# Designing a minibinder against urease accessory protein UreE

The target is urease accessory protein UreE from a Nitrospinota bacterium.

Target sequence: MMIVVEEIRGKLSGNETRRVERVSLGWEDRLRSRQRVKSDCGTEIGIALPTGGVLREGDILFEDEERVVAVFAIDEDVLALHADSGAELARITYQVGNRHAPVSIGEGRVLTPYDSVIEEYFRKKNVRCERTREPFTHDFGAFHSHRH

Starting binder sequence: SIEEWVRIVADIVREEGNFGGPIPAFVAFLVSQGIDLSDPKVVEKVLKELKKLLPGLTEKEMEDFRKSAKLYYSQ

Structure prediction before any mutation:
């Protein structure tokens, strides 16, 4: 019988002493409220969150006296767009969002999954671009505008 | 300040001619700068300041902003 998760009840703490099993997911998979996943130890888990539910780094999927099974974000291929001012940060955020690309807004930079077309656009605008590998989380989930 | 960040958003809208499409991006940006858009009073203050700087802001766009702010905190 596969473990079924209908709600996230806790976060993995830095004090955890039990064995930790890792379910390593990319950012798009973490947005899927219904999916089947497998831990690094082979534990099979059915995710069945309410529609719109998301998985986050450290979410506990299952635990008992011996182990904790938790979500971990993988390193992904990302484009970092550096800003020297709040106004520049806002403009970069606008342009990435206007292309319907996901964003992560940090101090002095915007991250988006690597896209050579987006990189070329910003390089032509003299924005400092860096291609790197690190976890990515979309700041506002699926990007939806209300169109009627 | 709220006024400072709203002015930056308004300047972008004037340059680009589009507020409605990038509303989720503007919400995320304002929150990233420490503006608490979970408080409806703050949302209305932001919209009031935006309307001063962008007189053509429509009631639909203002309502879409309110909805986007609520959605931001539901995830």
């Amino acid at each position: 019988m596969m473990i079924v998760v209908e709600e996230i009840r806790g976060k993995l703490s830095g004090n955890e002493t039990r064995r930790v099993e890792r379910v390593s997911l990319g950012w798009e998979d973490r947005l899927r409220s219904r999916q089947r996943v497998k831990s690094d130890c082979g534990t099979e888990i059915g995710i069945a969150l309410p529609t719109g539910g998301v998985l986050r780094e450290g979410d506990i999927l299952f635990e008992d006296e011996e182990r904790v099974v938790a979500v971990f974000a993988i390193d992904e291929d990302v484009l970092a767009l550096h800003a020297d001012s709040g106004a520049e940060l806002a403009r970069i955020t606008y342009q990435v969002g206007n292309r319907h690309a996901p964003v992560s807004i940090g101090e002095g930079r915007v991250l988006t999954p690597y896209d050579s077309v987006i990189e070329e656009y910003f390089r032509k605008k003299n924005v400092r671009c860096e291609r790197t590998r690190e976890p990515f989380t979309h700041d506002f989930g699926a990007f939806h505008s209300h169109r009627h | 300040s709220i006024e400072e960040w709203v002015r930056i958003v308004a300047d972008i809208v004037r340059e680009e001619g589009n507020f409605g499409g990038p509303i989720p991006a503007f919400v995320a940006f304002l929150v990233s700068q420490g503006i608490d858009l979970s408080d409806p009073k703050v949302v209305e203050k932001v919209l009031k300041e935006l309307k001063k700087l962008l007189p053509g802001l429509t009631e639909k766009e203002m309502e879409d902003f309110r909805k986007s702010a609520k959605l931001y905190y539901s995830q």

All structures and binding outcomes described here are computed predictions, not measurements.

## Trial 1: N18D/F29H

Binder Asn18, in a loop, grazes target Tyr94 and Asn98, while binder Phe29, in helix 2, rests on target Leu89 and Ala90. What does N18D/F29H do?

Result: Predicted affinity is far lower, and the starting design stays. The variant cannot be placed reliably on the target. A polar histidine may suit the nonpolar patch poorly, but the new charge at position 18 could also be responsible.

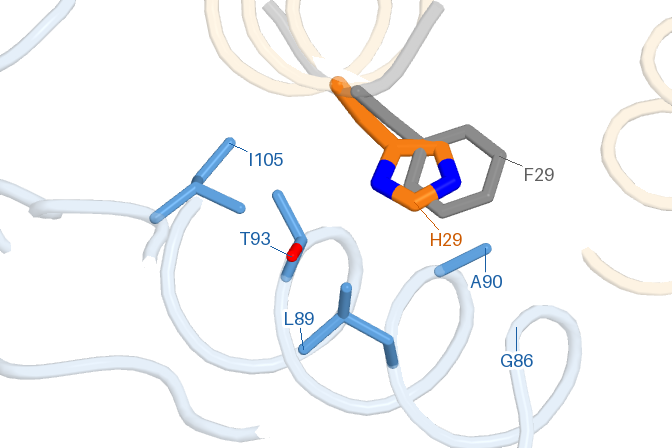
F29H near target Leu89 and Ala90, with the old side chain gray, the new one orange and target residues blue. Each close-up shows one of several predicted models, with close polar atoms joined by dashes; the text follows the consensus of the predictions, so the two can differ.

## Trial 2: K60Y/Q75R

Binder Lys60, in helix 4, has no lasting target contact. The binder's terminal Gln75 hydrogen-bonds through its backbone to target Arg56 and also bonds to the target Gly141 backbone. How does K60Y/Q75R fare?

Result: The pair is predicted to be neutral and is not kept. Tyr60 finds no partner. Arg75 retains the Arg56 bond, lies against target Phe140 and bonds to the backbone of target Gly52 instead of Gly141, apparently an even trade.

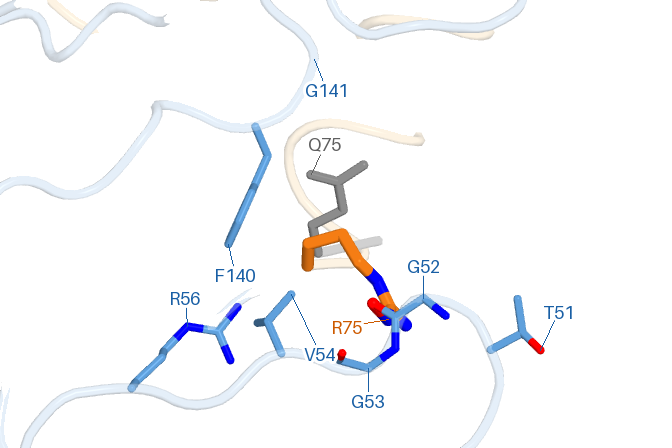
Q75R among target Gly52, Arg56, Phe140 and Gly141.

## Trial 3: A25I/F26L/Q33N

Along binder helix 2, Ala25 meets target Thr93, Phe26 leans on target Tyr94, and Gln33 brushes target Leu89. What follows from A25I/F26L/Q33N?

Result: The variant is predicted to bind far worse and is dropped. Ile25 reaches target Thr93, Gly97, Val103 and Ala142, but Leu26 only skims Tyr94, and Asn33 remains marginal. Binder Pro24 and Ala28 lose target Phe140, and binder Ile8 loses target Ala87. Extra bulk at position 25 may shift the binder, although no replacement is isolated.

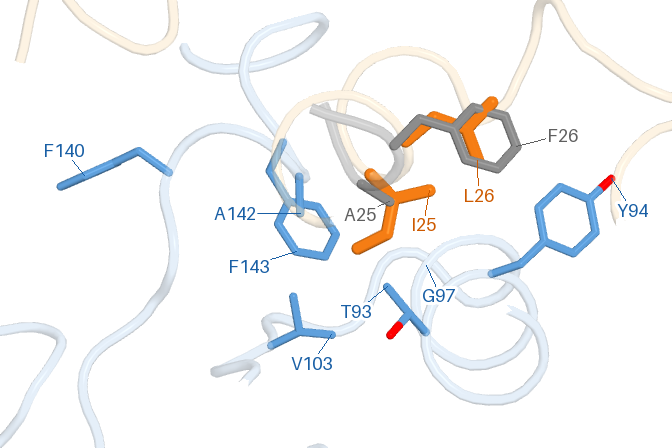
A25I and F26L near target Thr93, Tyr94, Gly97 and Val103.

## Trial 4: A25G

Binder Ala25 offers only a methyl group to target Thr93. What happens when A25G removes it?

Result: The replacement is predicted to be deleterious, so alanine stays. Gly25 hardly reaches Thr93, and binder Ala28 loses target Phe140, though binder Phe29 gains target Gly86. The methyl probably fills useful space, and glycine may also loosen the helix.

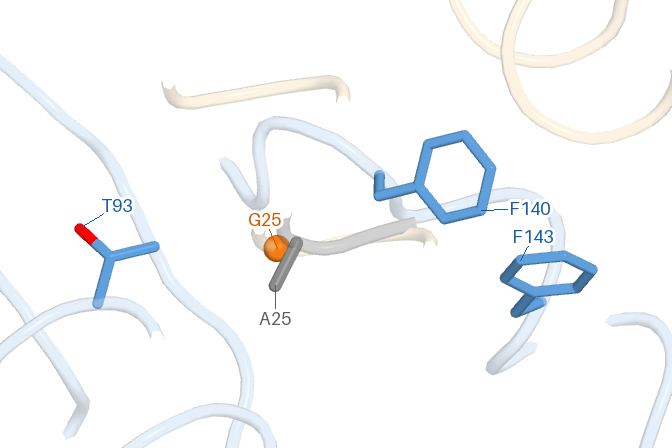
A25G beside target Thr93, Phe140 and Phe143.

## Trial 5: W5T/I12S

In binder helix 1, Trp5 covers target Gly86, and Ile12 nestles against target Ala90, Arg91 and Tyr94. What is the effect of W5T/I12S?

Result: The pair is far inferior by the score and is discarded. Thr5 has no stable contact, and Ser12 scarcely reaches the isoleucine's partners. Target Phe140 loses binder Pro24 and Ala28 while gaining Gln75. Lost nonpolar packing at position 12 is a plausible cause, though untested alone.

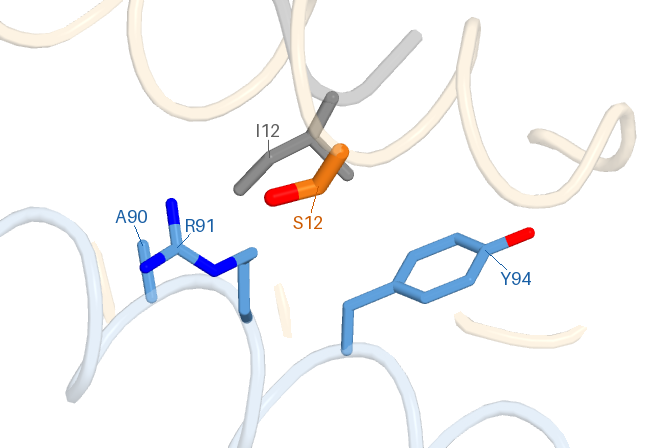
I12S facing target Ala90, Arg91 and Tyr94.

## Trial 6: I2L

Binder Ile2, at the start of helix 1, makes no persistent contact with the target. Does I2L change the prediction?

Result: Predicted affinity is about the same, and Ile2 stays. Leu2 also lacks a partner, which probably explains the indifference. Elsewhere, binder Phe29 gains target Gly86 and binder Tyr72 loses target Phe140.

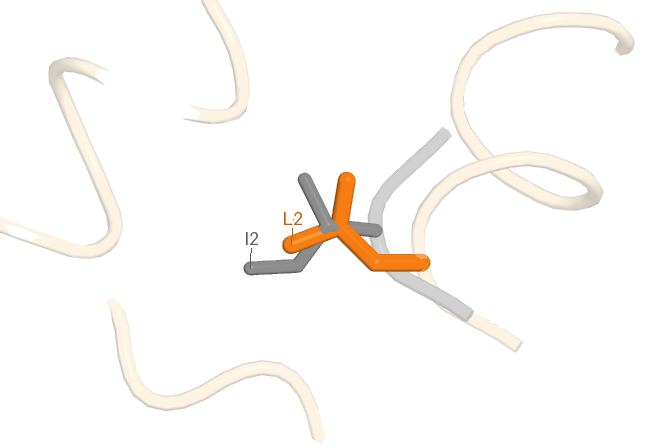
I2L, with no target residue near enough to draw.

## Trial 7: W5Q/P24F

Binder Trp5 lies on target Gly86, and binder Pro24, in helix 2, meets target Phe140 and Phe143. How does W5Q/P24F compare with the best design so far?

Result: The variant is predicted to bind better, and both replacements are carried forward. Gln5 has no lasting contact, while Phe24 engages both target rings. Binder Phe29 gains Gly86, and binder Gln75 adds a hydrogen bond to the target Asp139 backbone. Aromatic packing may help, or removing the tryptophan may let the binder settle; this trial cannot separate the two.

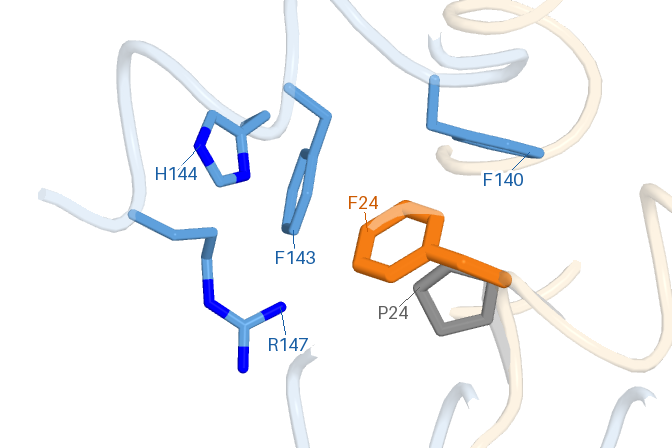
P24F beside target Phe140 and Phe143.

## Trial 8: F26I

The ring of binder Phe26 sits against target Tyr94. What comes of a branched aliphatic side chain, F26I?

Result: The replacement is predicted to be neutral, and Phe26 is retained. Ile26 still meets Tyr94, the backbone of binder Asn18 gains a hydrogen bond to that tyrosine, and binder Pro22 reaches target Asn98. In this design, the contact seems not to require a ring.

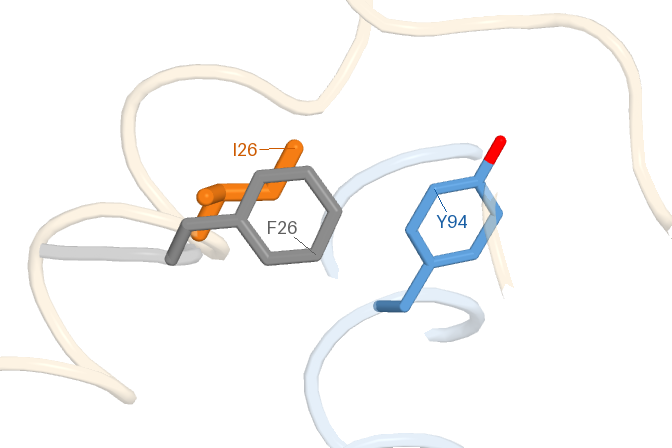
F26I against target Tyr94.

## Trial 9: Q5P/P22Q/F29W

Binder Gln5 has no steady partner, binder Pro22 touches target Tyr94 from a loop, and binder Phe29 covers target Gly86, Leu89 and Ala90. What does Q5P/P22Q/F29W bring?

Result: Predicted affinity is higher, making this the best design so far. Pro5 remains uninvolved. Gln22 lies along target Tyr94, Gly97 and Asn98, hydrogen-bonding to the backbones of Gly97 and Asn98. Trp29 preserves the phenylalanine's packing and bonds to the Gly86 backbone. Both side chains supply hydrogen-bond donors that their predecessors lack, a likely benefit, though no single replacement can take the credit.

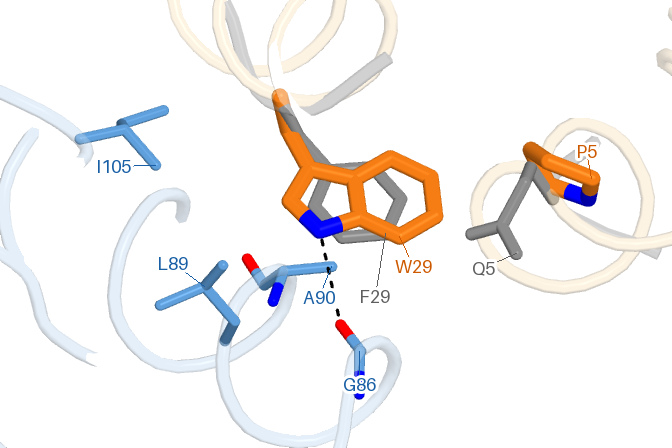
F29W and Q5P with target Gly86, Leu89, Ala90 and Ile105.

## Trial 10: E15D/F24V/S32F

Binder Glu15, in helix 1, forms a salt bridge with target Arg91. In binder helix 2, Phe24 meets target Phe140 and Phe143, and Ser32 meets target Ile105. How does E15D/F24V/S32F perform?

Result: The variant is predicted to bind worse and is set aside. Asp15 and Val24 keep the same partners, binder Glu16 also pairs with Arg91, and Phe32 spreads over target Leu89, Ile105, Gly106 and Glu107. However, binder Gln75 loses target Asp139, Phe140 and Gly141, which may outweigh those gains.

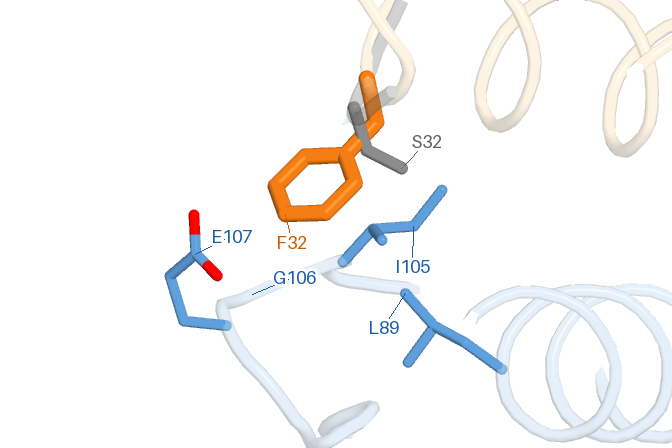
S32F near target Leu89, Ile105, Gly106 and Glu107.

## Trial 11: E15W/N18L/Q75E

Binder Glu15 pairs with target Arg91, and binder Asn18 grazes target Tyr94 and Asn98. Binder Gln75 hydrogen-bonds with target Arg56, Asp139, Gly141 and Ala142 and rests against Phe140. What does E15W/N18L/Q75E do?

Result: The combination is predicted to be strongly deleterious and is rejected. No dependable bound arrangement emerges. Tryptophan cannot form the salt bridge, and Glu75 could be repelled by target Asp139, so either change in charge may contribute.

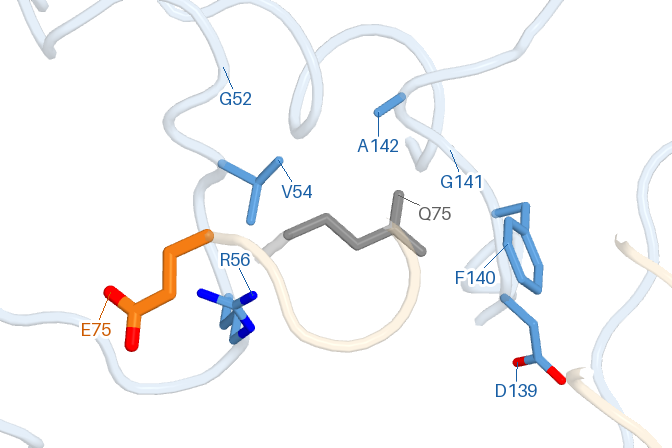
Q75E, with the variant laid onto the earlier design's pose, near target Arg56, Asp139 and Phe140.

## Trial 12: L71P/Q75M

Binder Leu71, in helix 4, touches target Phe143, while binder Gln75 bonds to target Arg56 and the backbone around target Phe140. What follows from L71P/Q75M?

Result: Predicted affinity is lower, and neither replacement is kept. Both new residues lack stable target contacts. Proline may disrupt the end of the helix, and methionine cannot reproduce the hydrogen bonds of glutamine's amide.

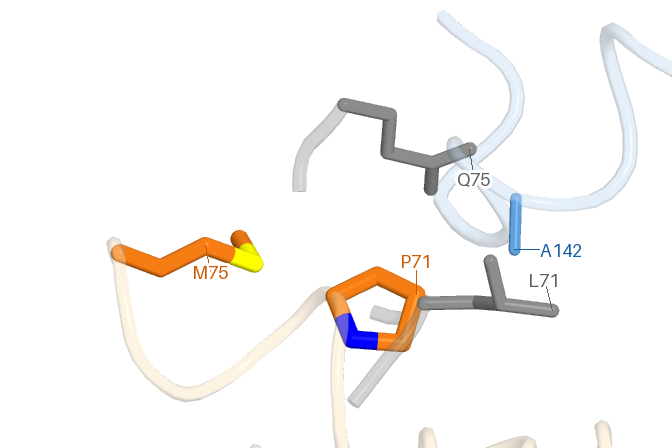
Q75M and L71P near target Ala142, with the old binder laid onto the new pose.

## Trial 13: F26M

Binder Phe26 still leans on target Tyr94. How does the flexible side chain introduced by F26M fare?

Result: The variant is inferior by the score, so Phe26 stays. Met26 maintains the contact, and binder Asn18 and Gln22 gain hydrogen bonds to target Tyr94 and Asn98, respectively, while binder Gln75 loses target Arg56. These contacts give no clear explanation. Methionine may cost more to hold still than phenylalanine or isoleucine, although isoleucine is tested only in an earlier design.

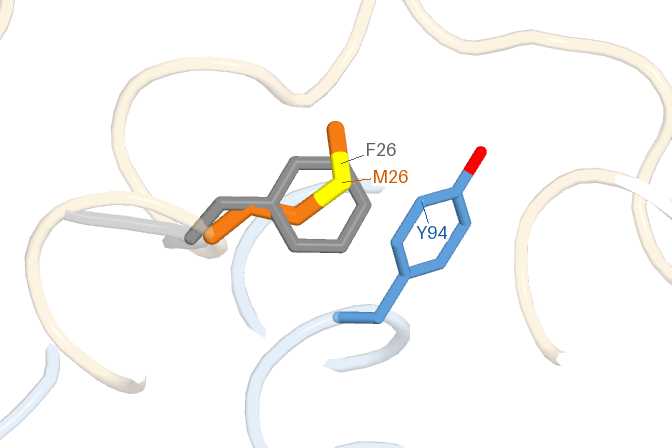
F26M beside target Tyr94.

## Trial 14: I8M/D11L/L71V

In binder helix 1, Ile8 sits on target Ala87 and Asp11 brushes target Arg91. Binder Leu71 meets target Phe143. What is the effect of I8M/D11L/L71V?

Result: The variant is predicted to bind far worse and is dropped. Its position on the target is too uncertain for contacts to explain why. Altered shape at position 8, lost charge near Arg91 and valine's weaker helix preference are all candidates.

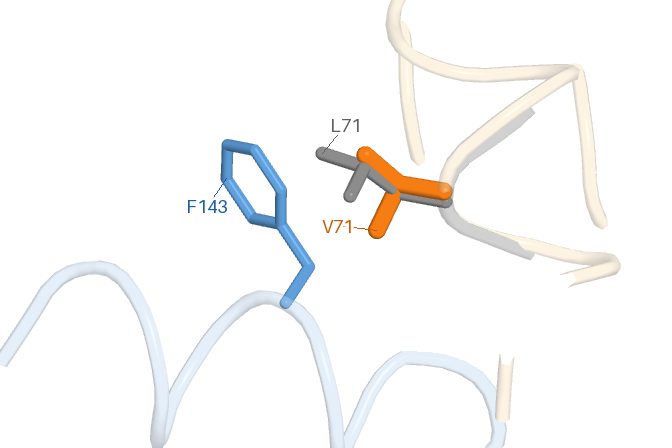
L71V near target Phe143.

## Trial 15: I8L/Y72F

Binder Ile8 contacts target Ala87, and binder Tyr72, in helix 4, contacts target Phe140. What happens when I8L/Y72F moves a methyl branch and removes a hydroxyl?

Result: Predicted affinity is far lower, and the pair is discarded. Leu8 touches target Gly86 and Ala87, and Phe72 keeps Phe140. Yet binder Ala25, Val27 and Gln75 lose their respective contacts with target Thr93, Phe140 and Gly141. These conservative replacements seem to disturb the wider fit, though which matters more is unresolved.

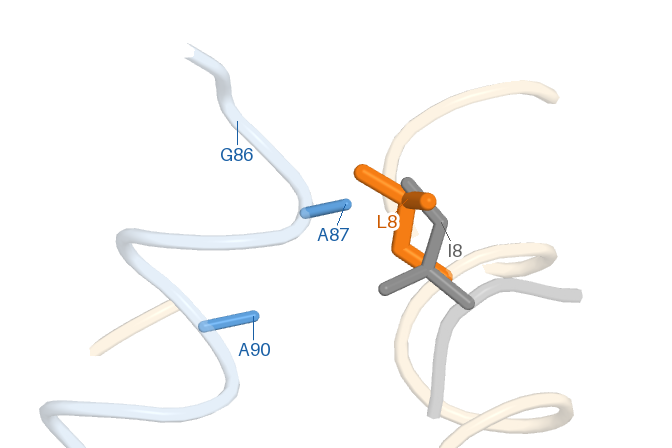
I8L facing target Gly86, Ala87 and Ala90.

## Trial 16: A28M/Q33L

In binder helix 2, Ala28 abuts target Phe140, and Gln33 skims target Gly86 and Leu89. How does A28M/Q33L compare?

Result: The pair is predicted to be highly deleterious and is not adopted. No trustworthy model of the complex results. Methionine may be too large for the space beside Phe140, although an effect of Leu33 cannot be excluded.

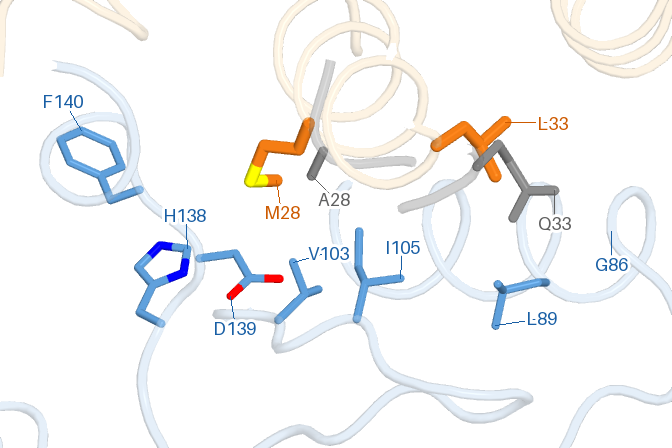
A28M and Q33L near target Gly86, Leu89, Ile105 and Phe140.

## Trial 17: I8T/E16R/F24M

Binder Ile8 touches target Ala87. Further along helix 1, Glu16 lies against target Tyr94 and hydrogen-bonds to target Gln95. Binder Phe24 meets target Phe140 and Phe143. What does I8T/E16R/F24M bring?

Result: The variant is far inferior by the score and is rejected. Thr8 keeps Ala87, but Arg16 retains only Tyr94, and Met24 only Phe140. Binder Gln22 loses its bond to target Gly97, and Phe140 loses binder Val27 and Tyr72 while gaining Ala25. Charge reversal near target Arg91 may contribute, as may the lost hydrogen bonds.

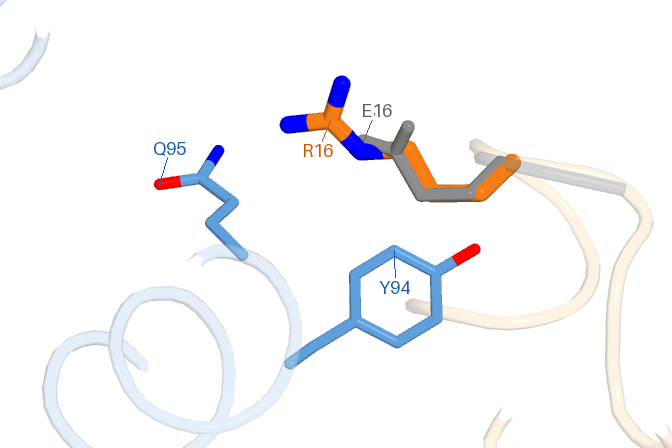
E16R beside target Tyr94 and Gln95.

## Trial 18: F24P

Binder Phe24 engages target Phe140 and Phe143. What happens when F24P restores the starting residue?

Result: The replacement is predicted to be beneficial and is kept. Pro24 contacts Phe140 alone, and binder Ala25 moves from target Thr93 to Phe140. Binder Val27 loses Phe140, and binder Leu71 loses Phe143. The contacts do not readily explain the gain, but proline may stabilize the beginning of helix 2. The improvement in trial 7 may therefore come from W5Q, or the replacements of trial 9 may change what position 24 prefers.

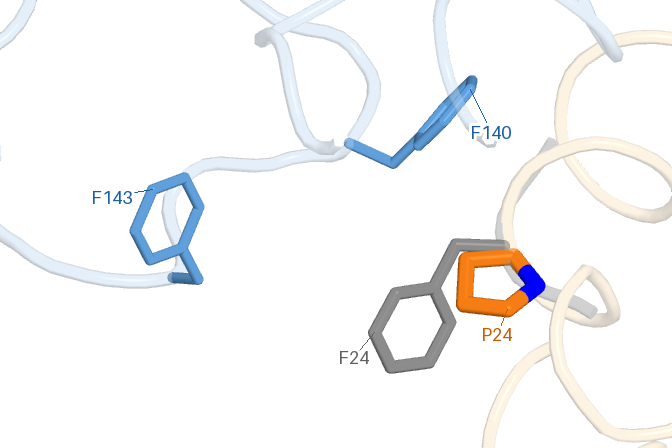
F24P next to target Phe140 and Phe143.

## The final design

The best design overall: SIEEPVRIVADIVREEGNFGGQIPAFVAWLVSQGIDLSDPKVVEKVLKELKKLLPGLTEKEMEDFRKSAKLYYSQ

It differs from the start by W5P/P22Q/F29W and is predicted to bind far better, with a confidently modelled interface.

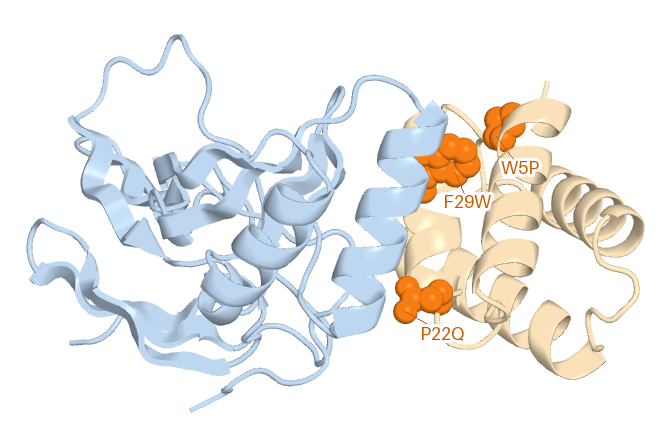
The final complex, with the target pale blue, the binder pale orange and side chains that differ from the start as orange spheres.

## What this target wants from a binder

The predictions favor nonpolar packing, supported by polar contacts, along the target's helical stretch from Gly86 to Asn98. Binder Ile8 and Ile12 cover target Ala87 and Ala90, while binder Glu15 and Glu16 engage target Arg91 and Gln95. Against target Tyr94, binder position 26 accepts phenylalanine or, in an earlier design, isoleucine, but does less well with methionine. Binder Gln22 and Trp29 combine packing with hydrogen bonds to the target backbone, although their predicted benefit is seen only together with Pro5. Position 5 itself needs no target contact.

Around target Phe140, the predictions favor compact binder residues: Pro24, Ala25 and Ala28. Binder Ser32 meets target Ile105, and binder Tyr72 and Gln75 hold the chain's end against target Asp139 and Arg56.

They disfavor glycine at binder position 25 and, in the final design, phenylalanine at 24. With less certainty, because the replacements come in groups, they also argue against bulk at 25 or 28, reshaping Ile8, a small polar residue at 12, histidine at 29, proline at 71, and giving up the negative charge at 15 or 16.